# A nanobody against a DUF1488 family protein

The starting design was a nanobody of 122 residues, modelled against a DUF1488 family protein from an unclassified Rhodospirillales bacterium. The target sequence may represent just one domain of that protein.

Target: MLHLPNNGYKVYAVELFNDQVRRLVCAKRRHSYFDDHWAEVQVRDVVARNEEEALVLIAERFPPEDGFVIRAVVPERL

Starting nanobody: QVQLQESGGGLVQAGGSLRLSCAASGTSFRILLMGWYRQAPGKERELVASIIGGTLMRYADSVKGRFTISRDNAKNTVYLQMNSLKPEDTAVYYCAVLAYSRSLNLRLYRYWGQGTQVTVSS

Predicted structure:
């Protein structure tokens, strides 16, 4: 079990995939930089004070310019 | 679409001040972040300051205590007050907006201004 911050931070589960990889895998091709598993939805945990900050932080790690698309952002229990 | 209008750059002596502004206009999206990035010759574009939701501010370590970001929500305008300028602050400064819309998926969109030159002379 991960610790939770006591200072107003929450853990968000962010569901995302890469639309460019998805199109390439569908065409039986490979992306130059991103693994084929990015065609499927992946989940990343983000520690943030609110949903808006979680979205900004995920966009820094997985830029929309590189083809990343968010499916959902869900606060995690505990 | 979001369109960005930047102003306030120029030439200033070391120790001086400049105030940059950037007004966002266009089709209605929810704005998550407004901010300023800079790019010096031969270097990569770096975050200078950003403001999330009008209340959460971030600054590059190199500008903390000297630069202040603020936002006027009624005008969708972000400001960067730059004090105690150093030659190392010389760069093209870009306004940036991260906007959001919801359809089947959450779609984030990043918009850039054209850039404004800031030159700090010794």
């Amino acid at each position: 079990m991960l610790h939770l911050p006591n200072n107003g931070y929450k853990v968000y589960a962010v569901e995302l995939f890469n639309d460019q990889v998805r199109r390439l895998v569908c065409a039986k091709r490979r992306h130059s930089y991103f693994d084929d598993h990015w065609a499927e939805v992946q989940v990343r945990d983000v520690v943030a004070r609110n949903e808006e900050e979680a979205l900004v932080l995920i966009a820094e790690r997985f830029p929309p310019e590189d083809g990343f698309v968010i499916r959902a952002v869900v606060p995690e229990r505990l | 679409q979001v369109q960005l209008q930047e102003s306030g750059g120029g030439l200033v002596q070391a120790g001086g001040s400049l105030r940059l502004s950037c007004a966002a206009s266009g089709t209605s999206f929810r704005i998550l972040l407004m901010g300023w990035y800079r790019q010096a010759p031969g270097k990569e574009r770096e975050l200078v300051a950003s403001i999330i939701g009008g209340t959460l501010m971030r600054y590059a370590d190199s500008v903390k205590g000297r630069f202040t970001i603020s936002r006027d929500n009624a005008k969708n305008t972000v400001y960067l007050q730059m004090n105690s300028l150093k030659p190392e602050d010389t760069a093209v400064y870009y306004c940036a907006v991260l906007a959001y819309s919801r359809s089947l998926n959450l779609r984030l969109y990043r918009y850039w201004g054209q850039g404004t030159q800031v030159t700090v002379s010794s």

Residues are numbered sequentially along each chain, without an antibody numbering scheme. All structures and all effects of mutation were computed, and none was measured.

The nanobody's CDR1 and CDR2 loops lay against an acidic helical stretch of the target. Binder L32 touched target E52 and L55, while binder L33, I52 and L98 gathered around target V56. Binder I52 also reached target E52 and E53, and binder L56 rested against target R49 and E53. Binder R30, R58 and R110 formed salt bridges with target E52, E60 and E65, respectively.

CDR3 extended to a target strand. Binder N105 and R107 flanked target V69, and binder L106 made a backbone-to-backbone hydrogen bond with target I70. Binder L108 lay against target P64 and I70, and binder Y100 against target L55.

Mutations were made in the nanobody, and each mutant was built from and compared with the incumbent, the best design up to that point.

## The loops around the target's helices

The mutant combining Y100→L and R107→Y in CDR3 ranked lower than the starting design. The original tyrosine had touched target L55, and the arginine target V69. No reliable pose emerged for the mutant, so neither the new contacts nor each mutation's share of the loss could be established.

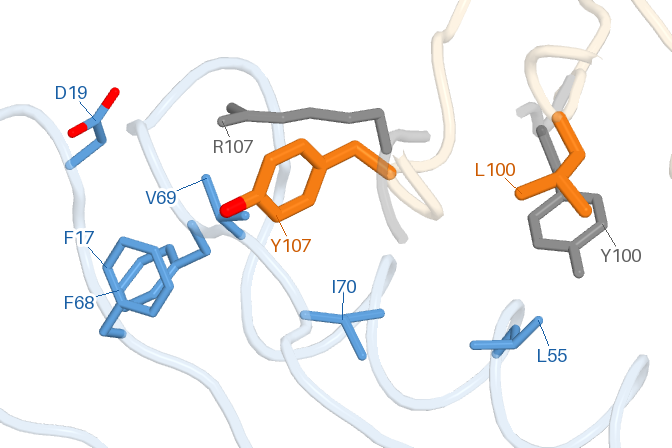
Y100→L and R107→Y overlaid on the earlier pose near target L55 and V69, with old side chains gray, new ones orange and target residues blue. Only one of the repeated predictions is pictured each time, with dashes for its possible hydrogen bonds; only those that persist from model to model count as bonds in the text.

G53→N in CDR2, together with R110→F in CDR3, was predicted to be strongly deleterious. The glycine had only grazed target E52, whereas the arginine had lain against target E65 and paired with its charge. Phenylalanine cannot form that salt bridge, and asparagine adds bulk where there had been none. Either could have mattered, and the mutant's placement was too uncertain to tell.

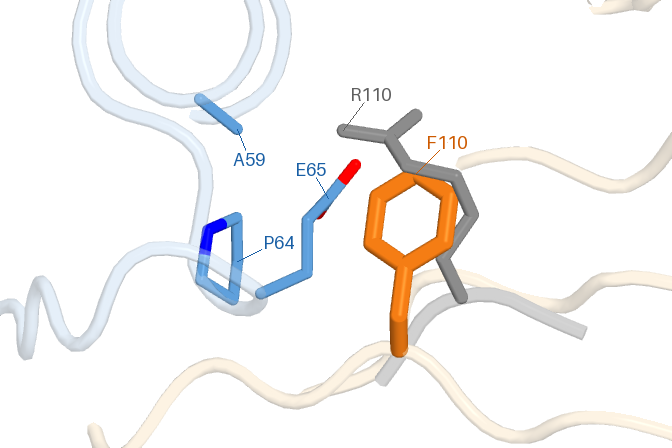
R110→F beside target A59, P64 and E65.

With L32→F alone, the modelled interaction became far weaker. This CDR1 leucine had fitted against target E52 and L55, and its replacement left no dependable pose. Since phenylalanine is also hydrophobic, the likely difficulty was shape: a broad, rigid ring may not fit where a branched aliphatic chain did.

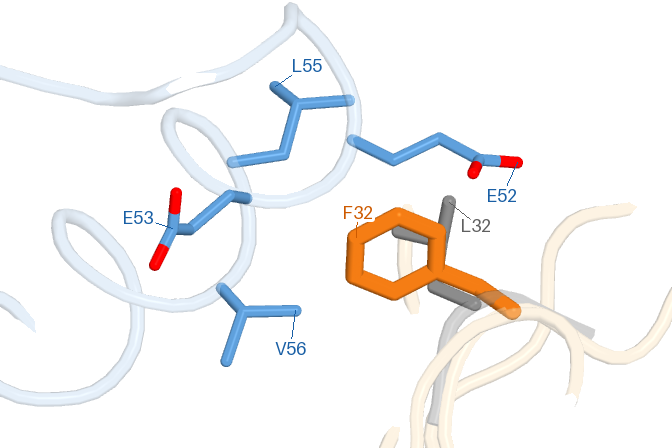
L32→F overlaid on the earlier pose, with target E52, E53, L55 and V56.

Next door, L33→W was predicted to bind much worse. The leucine had been part of the cluster around target V56, and the tryptophan mutant could not be placed with confidence. A large indole could plausibly have crowded that cluster and held the helix away.

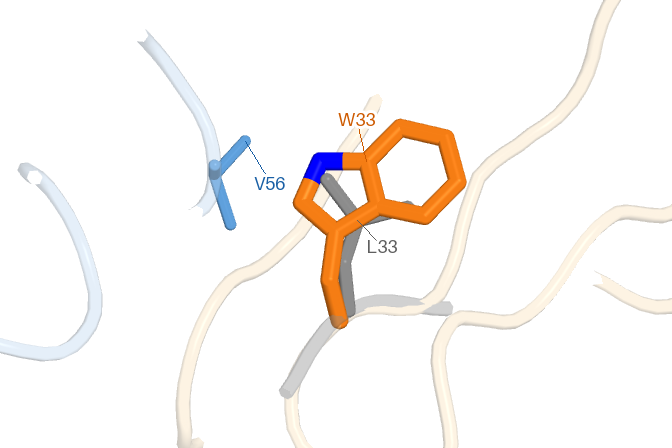
L33→W overlaid on the earlier pose next to target V56.

The pair L33→F and I52→K also ranked far lower. Both original residues had touched target V56, and the CDR2 isoleucine had also met target E52 and E53. Lysine might seem suited to those glutamates, but it would bring charge to a nonpolar contact, while the phenylalanine again enlarged position 33. Without a trustworthy pose, both explanations remained conjecture.

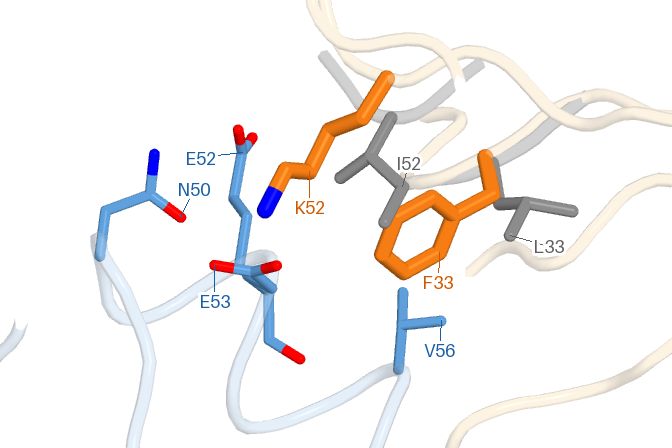
I52→K and L33→F overlaid on the earlier pose, with target N50, E52, E53 and V56.

## CDR3 at the target's strands

N105→K was predicted to be neutral. The asparagine had touched only target V69. The longer lysine kept that contact and reached target F17, but brought its positive charge close to target R22. The extra packing and the repulsion may have roughly cancelled.

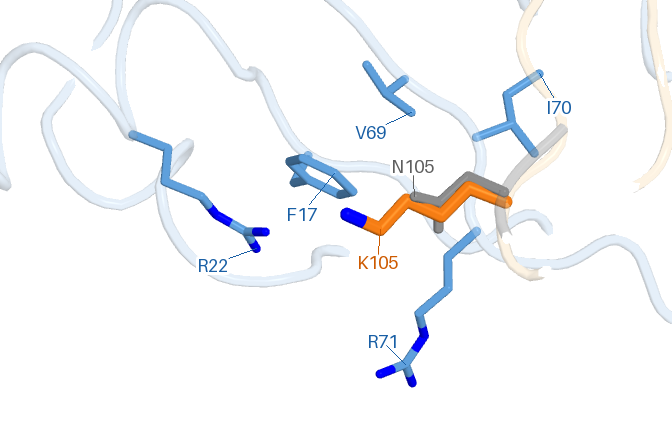
N105→K among target F17, R22, V69, I70 and R71.

At the same position, N105→Y made the modelled interaction far stronger, and this mutant became the incumbent. Where asparagine had met target V69 alone, the ring lay against target F17, V69 and R71. Tyrosine offers a broad, uncharged face to nonpolar groups and to an arginine side chain, which probably explained its advantage over lysine. Elsewhere, binder L106 gained contact with target L55, and binder R110 gained a hydrogen bond to the backbone of target A59.

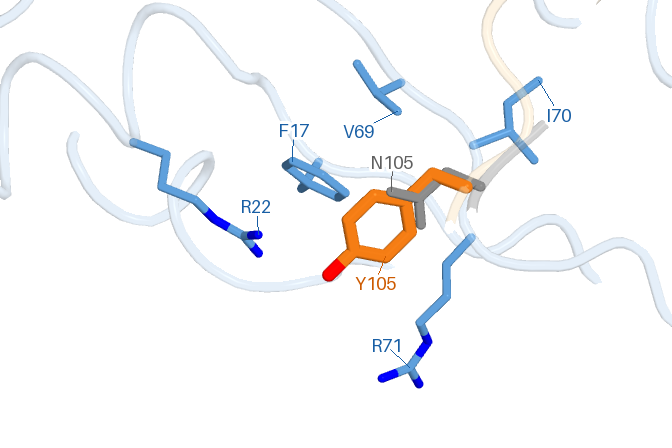
N105→Y among target F17, R22, V69, I70 and R71.

## The acidic helix and the neighbouring strand

G53→E, made in the new Y105 background, was predicted to be harmful. The glycine had just brushed target E52, and the glutamate found no lasting partner. Binder I52 lost contact with target E52, and binder R110 lost its bond to target A59. Repulsion from the acidic helix may have contributed, as may the loss of glycine's small size and backbone freedom.

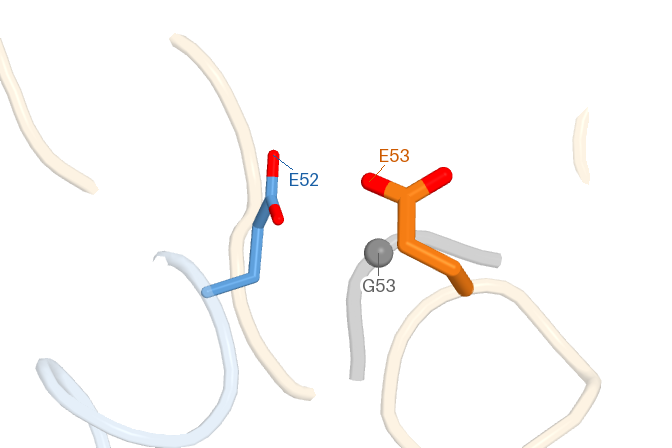
G53→E near target E52.

The mutant carrying G53→A and L106→R ranked far lower. Alanine did not retain the glycine's faint contact with target E52. The arginine preserved the packing and backbone hydrogen bond with target I70 and formed a salt bridge with target E51, but gave up the leucine's contact with target L55. The new ion pair evidently did not make up for that loss, the change at position 53, or both.

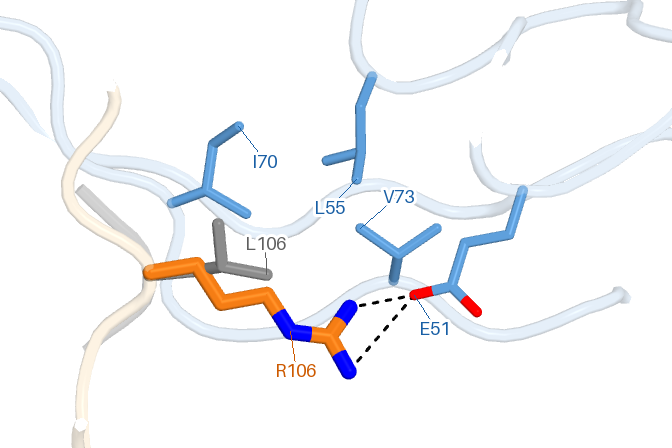
L106→R with target E51, L55, I70 and V73.

Changing CDR1 by L32→D and L33→I weakened the modelled interaction. L32 had by now been touching target E52, L55 and V56, and the aspartate held none of them. Binder residue 33 moved from target V56 to E52, and binder I52 also let go of V56. Contacts appeared elsewhere, including a salt bridge from binder R58 to target E53, but they apparently could not replace the nonpolar cover over the helix.

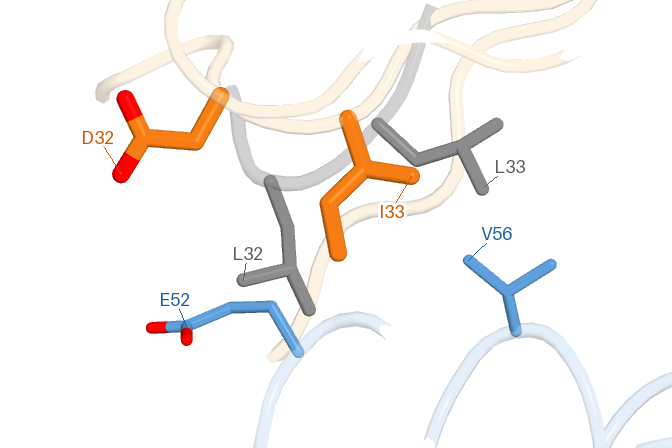
L32→D and L33→I near target E52 and V56, with the earlier binder overlaid on the new pose.

L56→Y with Y105→E was predicted to be very harmful. The leucine had rested against target R49 and E53, and the tyrosine against target F17, V69 and R71. The mutant had no well-defined pose. Removing the ring that had helped so much was a likely cause, even with target arginines nearby to attract a glutamate, although L56→Y may have added to the loss.

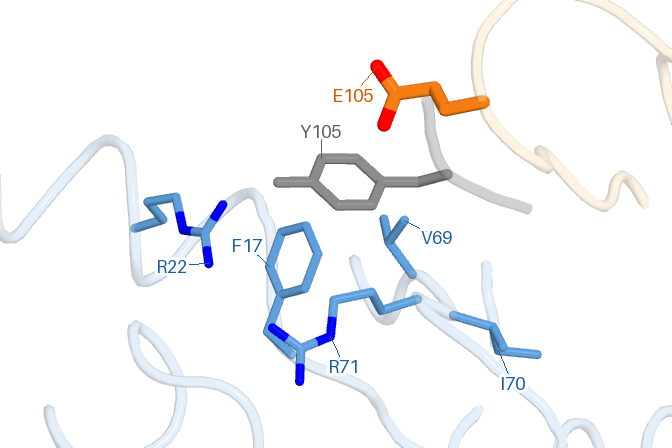
Y105→E overlaid on the earlier pose, with target F17, R22, V69, I70 and R71.

## The rim of the interface

The mutant with R30→P and R107→Y was predicted to bind better and became the incumbent, carrying both mutations forward along with Y105. Binder R30 had already lost its steady contact with the target, and proline made none either. At binder position 107, tyrosine kept the contact with target V69 but gave up a salt bridge that the arginine had by then formed with target D19.

These contacts did not explain the gain. Proline may have stiffened CDR1, or the ring may have suited the valine, but neither mutation was tested alone. R107→Y had earlier appeared in a lower-ranked mutant, so its effect had to be read in light of the accompanying changes.

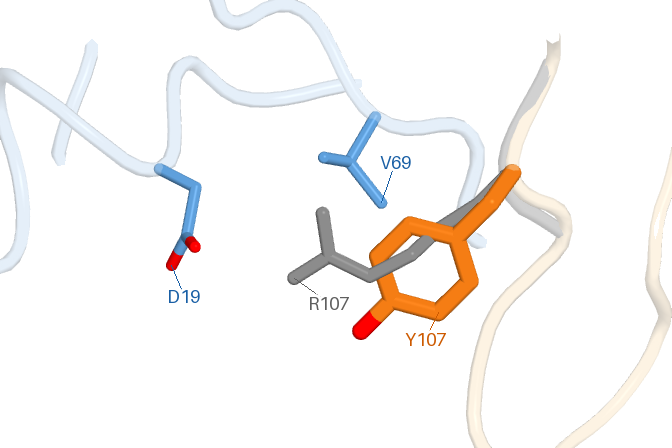
R107→Y beside target D19 and V69.

M57→K with Y100→I left the ranking essentially unchanged, and the incumbent was retained. The methionine's backbone had been hydrogen-bonded to target R49, which the lysine merely skimmed. Y100 no longer had a stable contact, and isoleucine only grazed target L55. Binder Y105 lost a hydrogen bond to target R22 that was present in the incumbent, and binder L106 lost contact with target L55. Together, these changes appeared to cost little.

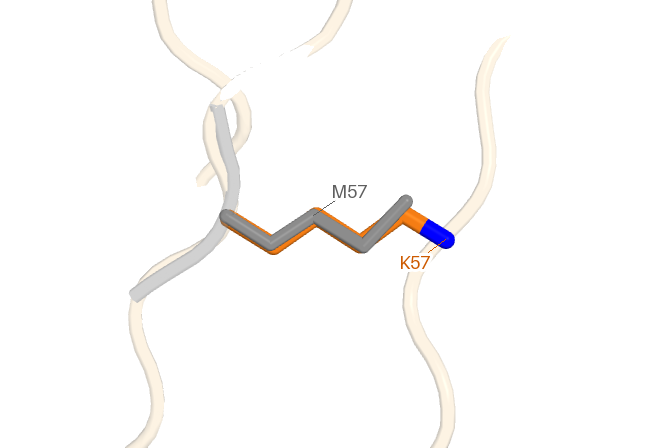
M57→K, with no target residue close enough to be drawn.

G53→I combined with Y105→S made the modelled interaction much weaker. Isoleucine put a branched side chain where glycine had lightly met target E52. Serine kept a hydroxyl but lacked the ring and reach with which tyrosine had engaged target F17, R22, V69 and R71. No credible pose was obtained, and either mutation could have been responsible.

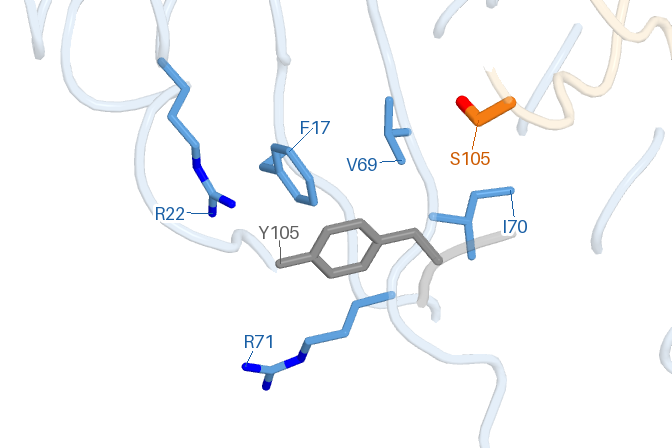
Y105→S overlaid on the earlier pose, with target F17, R22, V69, I70 and R71.

In CDR2, L56→I and R58→Y together were predicted to be deleterious. The leucine had spanned target R49 and E53, but its isomer only brushed R49. Tyrosine found no steady partner in place of the arginine's salt bridge with target E60, and binder Y105 lost its bond to target R22. New contacts from binder M57 to target E53 and from binder R102 to target E51 seemingly did not compensate.

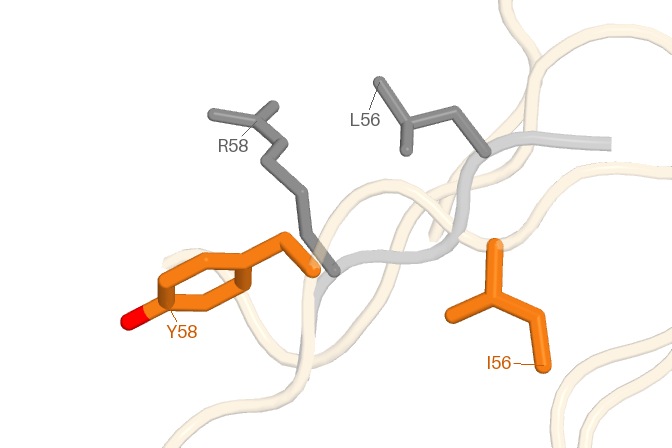
L56→I and R58→Y, with the earlier binder overlaid on the new pose and no target residue close enough to be drawn.

## CDR3 between helix and strand

The mutant bearing L106→I and Y109→T ranked far below the incumbent. Isoleucine kept the leucine's contacts with target L55 and I70, including the backbone hydrogen bond, and added target A72. Neither residue at binder position 109 engaged the target steadily. The bond from binder Y105 to target R22 was lost, but it had also been lost in a neutral mutant. The contacts therefore left the large drop unexplained, and a change in the loop's own shape was one possibility.

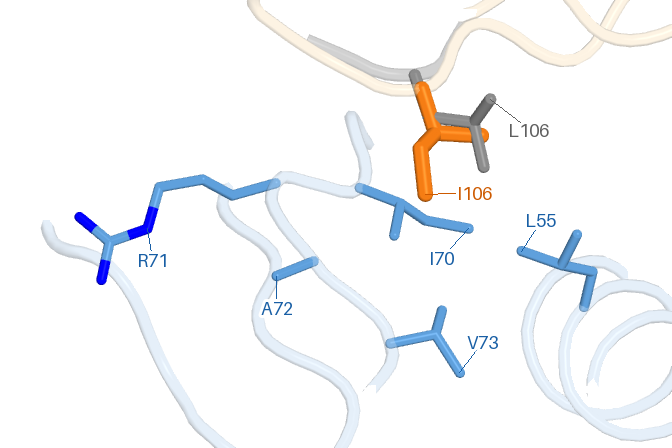
L106→I with target L55, I70, R71, A72 and V73.

L98→F with R110→K was predicted to bind far worse. The pose shifted, and binder residue 98 left target V56 for P64. Although still positive, lysine kept neither the arginine's salt bridge with target E65 nor its hydrogen bond to the backbone of target A59. Binder Y105, L106 and Y107 also lost contacts, while binder R102 paired with target E51. The larger ring, the loss of the guanidinium group, or both may have unseated CDR3.

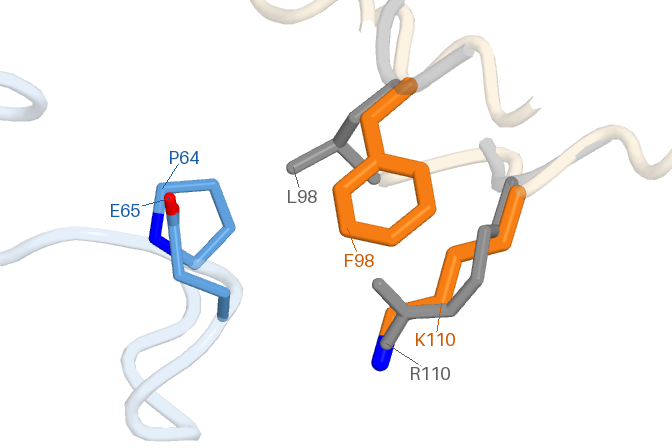
R110→K and L98→F near target P64 and E65, with the earlier binder overlaid on the new pose.

L56→K and L106→Y together gave a weaker modelled interaction. The lysine traded the leucine's contact with target R49 for a salt bridge with target E53 and a hydrogen bond to target Y9. The tyrosine retained target L55 and I70, reached target A72 and V73, and hydrogen-bonded to target E51. However, binder I52 lost target E52, and binder Y105 lost its bond to target R22. The added polar contacts may not have repaid the cost of shedding water or of disturbing the fit.

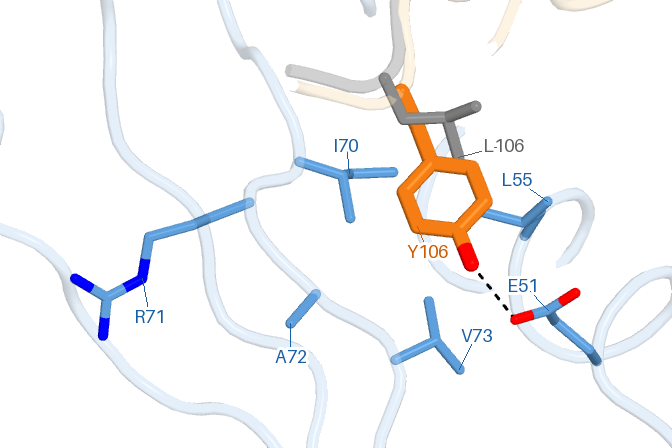
L106→Y with target E51, L55, I70, R71, A72 and V73.

M57→Q with L106→F ranked lower. Glutamine preserved the backbone hydrogen bond to target R49, and phenylalanine reproduced the leucine's contacts with target L55 and I70. The only contact lost was again the bond from binder Y105 to target R22, so the contacts offered no clear explanation.

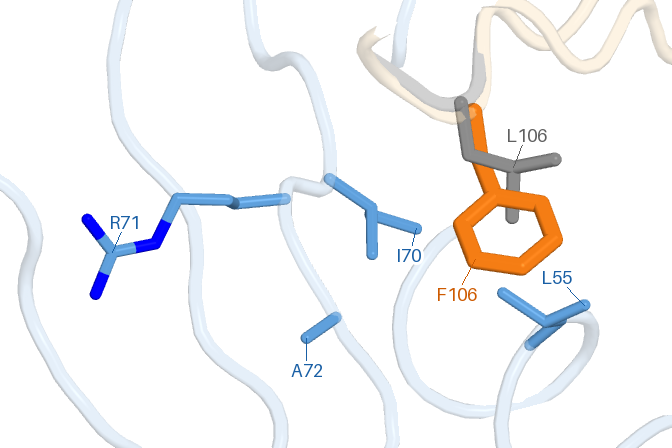
L106→F with target L55, I70, R71 and A72.

## The complete interface

The best design overall carried R30→P, N105→Y and R107→Y. It ranked far higher than the starting nanobody, and its interface was predicted with confidence.

Final nanobody: QVQLQESGGGLVQAGGSLRLSCAASGTSFPILLMGWYRQAPGKERELVASIIGGTLMRYADSVKGRFTISRDNAKNTVYLQMNSLKPEDTAVYYCAVLAYSRSLYLYLYRYWGQGTQVTVSS

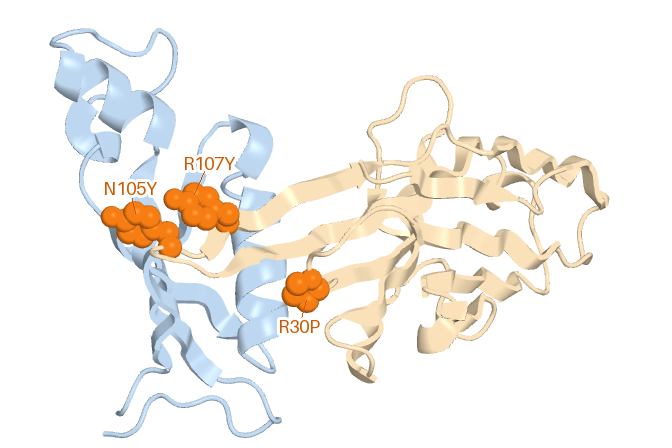
The whole final complex, with the target pale blue, the binder pale orange and the side chains that differ from the start shown as orange spheres.

## What the target asked of a binder

The predictions favored a large, uncharged aromatic residue at binder position 105, where tyrosine covered target F17, V69 and R71 and could hydrogen-bond to target R22. This was the only improvement traced to a single mutation. Beside it, binder L106 tied the loop to the backbone of target I70, Y107 covered target V69, and L108 met target P64 and I70. P30 and Y107 were favored as a pair. Every mutant that replaced L106 ranked lower, though each also carried a second mutation.

Over the helix, the predictions favored moderately sized aliphatic side chains. Binder L32, L33, I52 and L98 surrounded target V56, and binder L56 lay against target R49 and E53. Glycine was preferred at binder position 53. At the margins, the favored designs kept binder R58 facing target E60, and binder R110 engaging target E65 and the backbone of A59, although neither arginine was tested alone.

The clearest things to avoid were bulky rings at binder positions 32 and 33 and an acidic side chain at 53. Paired mutations also argued against introducing charge into the aliphatic cluster or removing the ring at 105. Extra salt bridges and hydrogen bonds were no guarantee of a higher rank, and the predictions favored keeping the close fit over the helix while broadening the contact with the strands.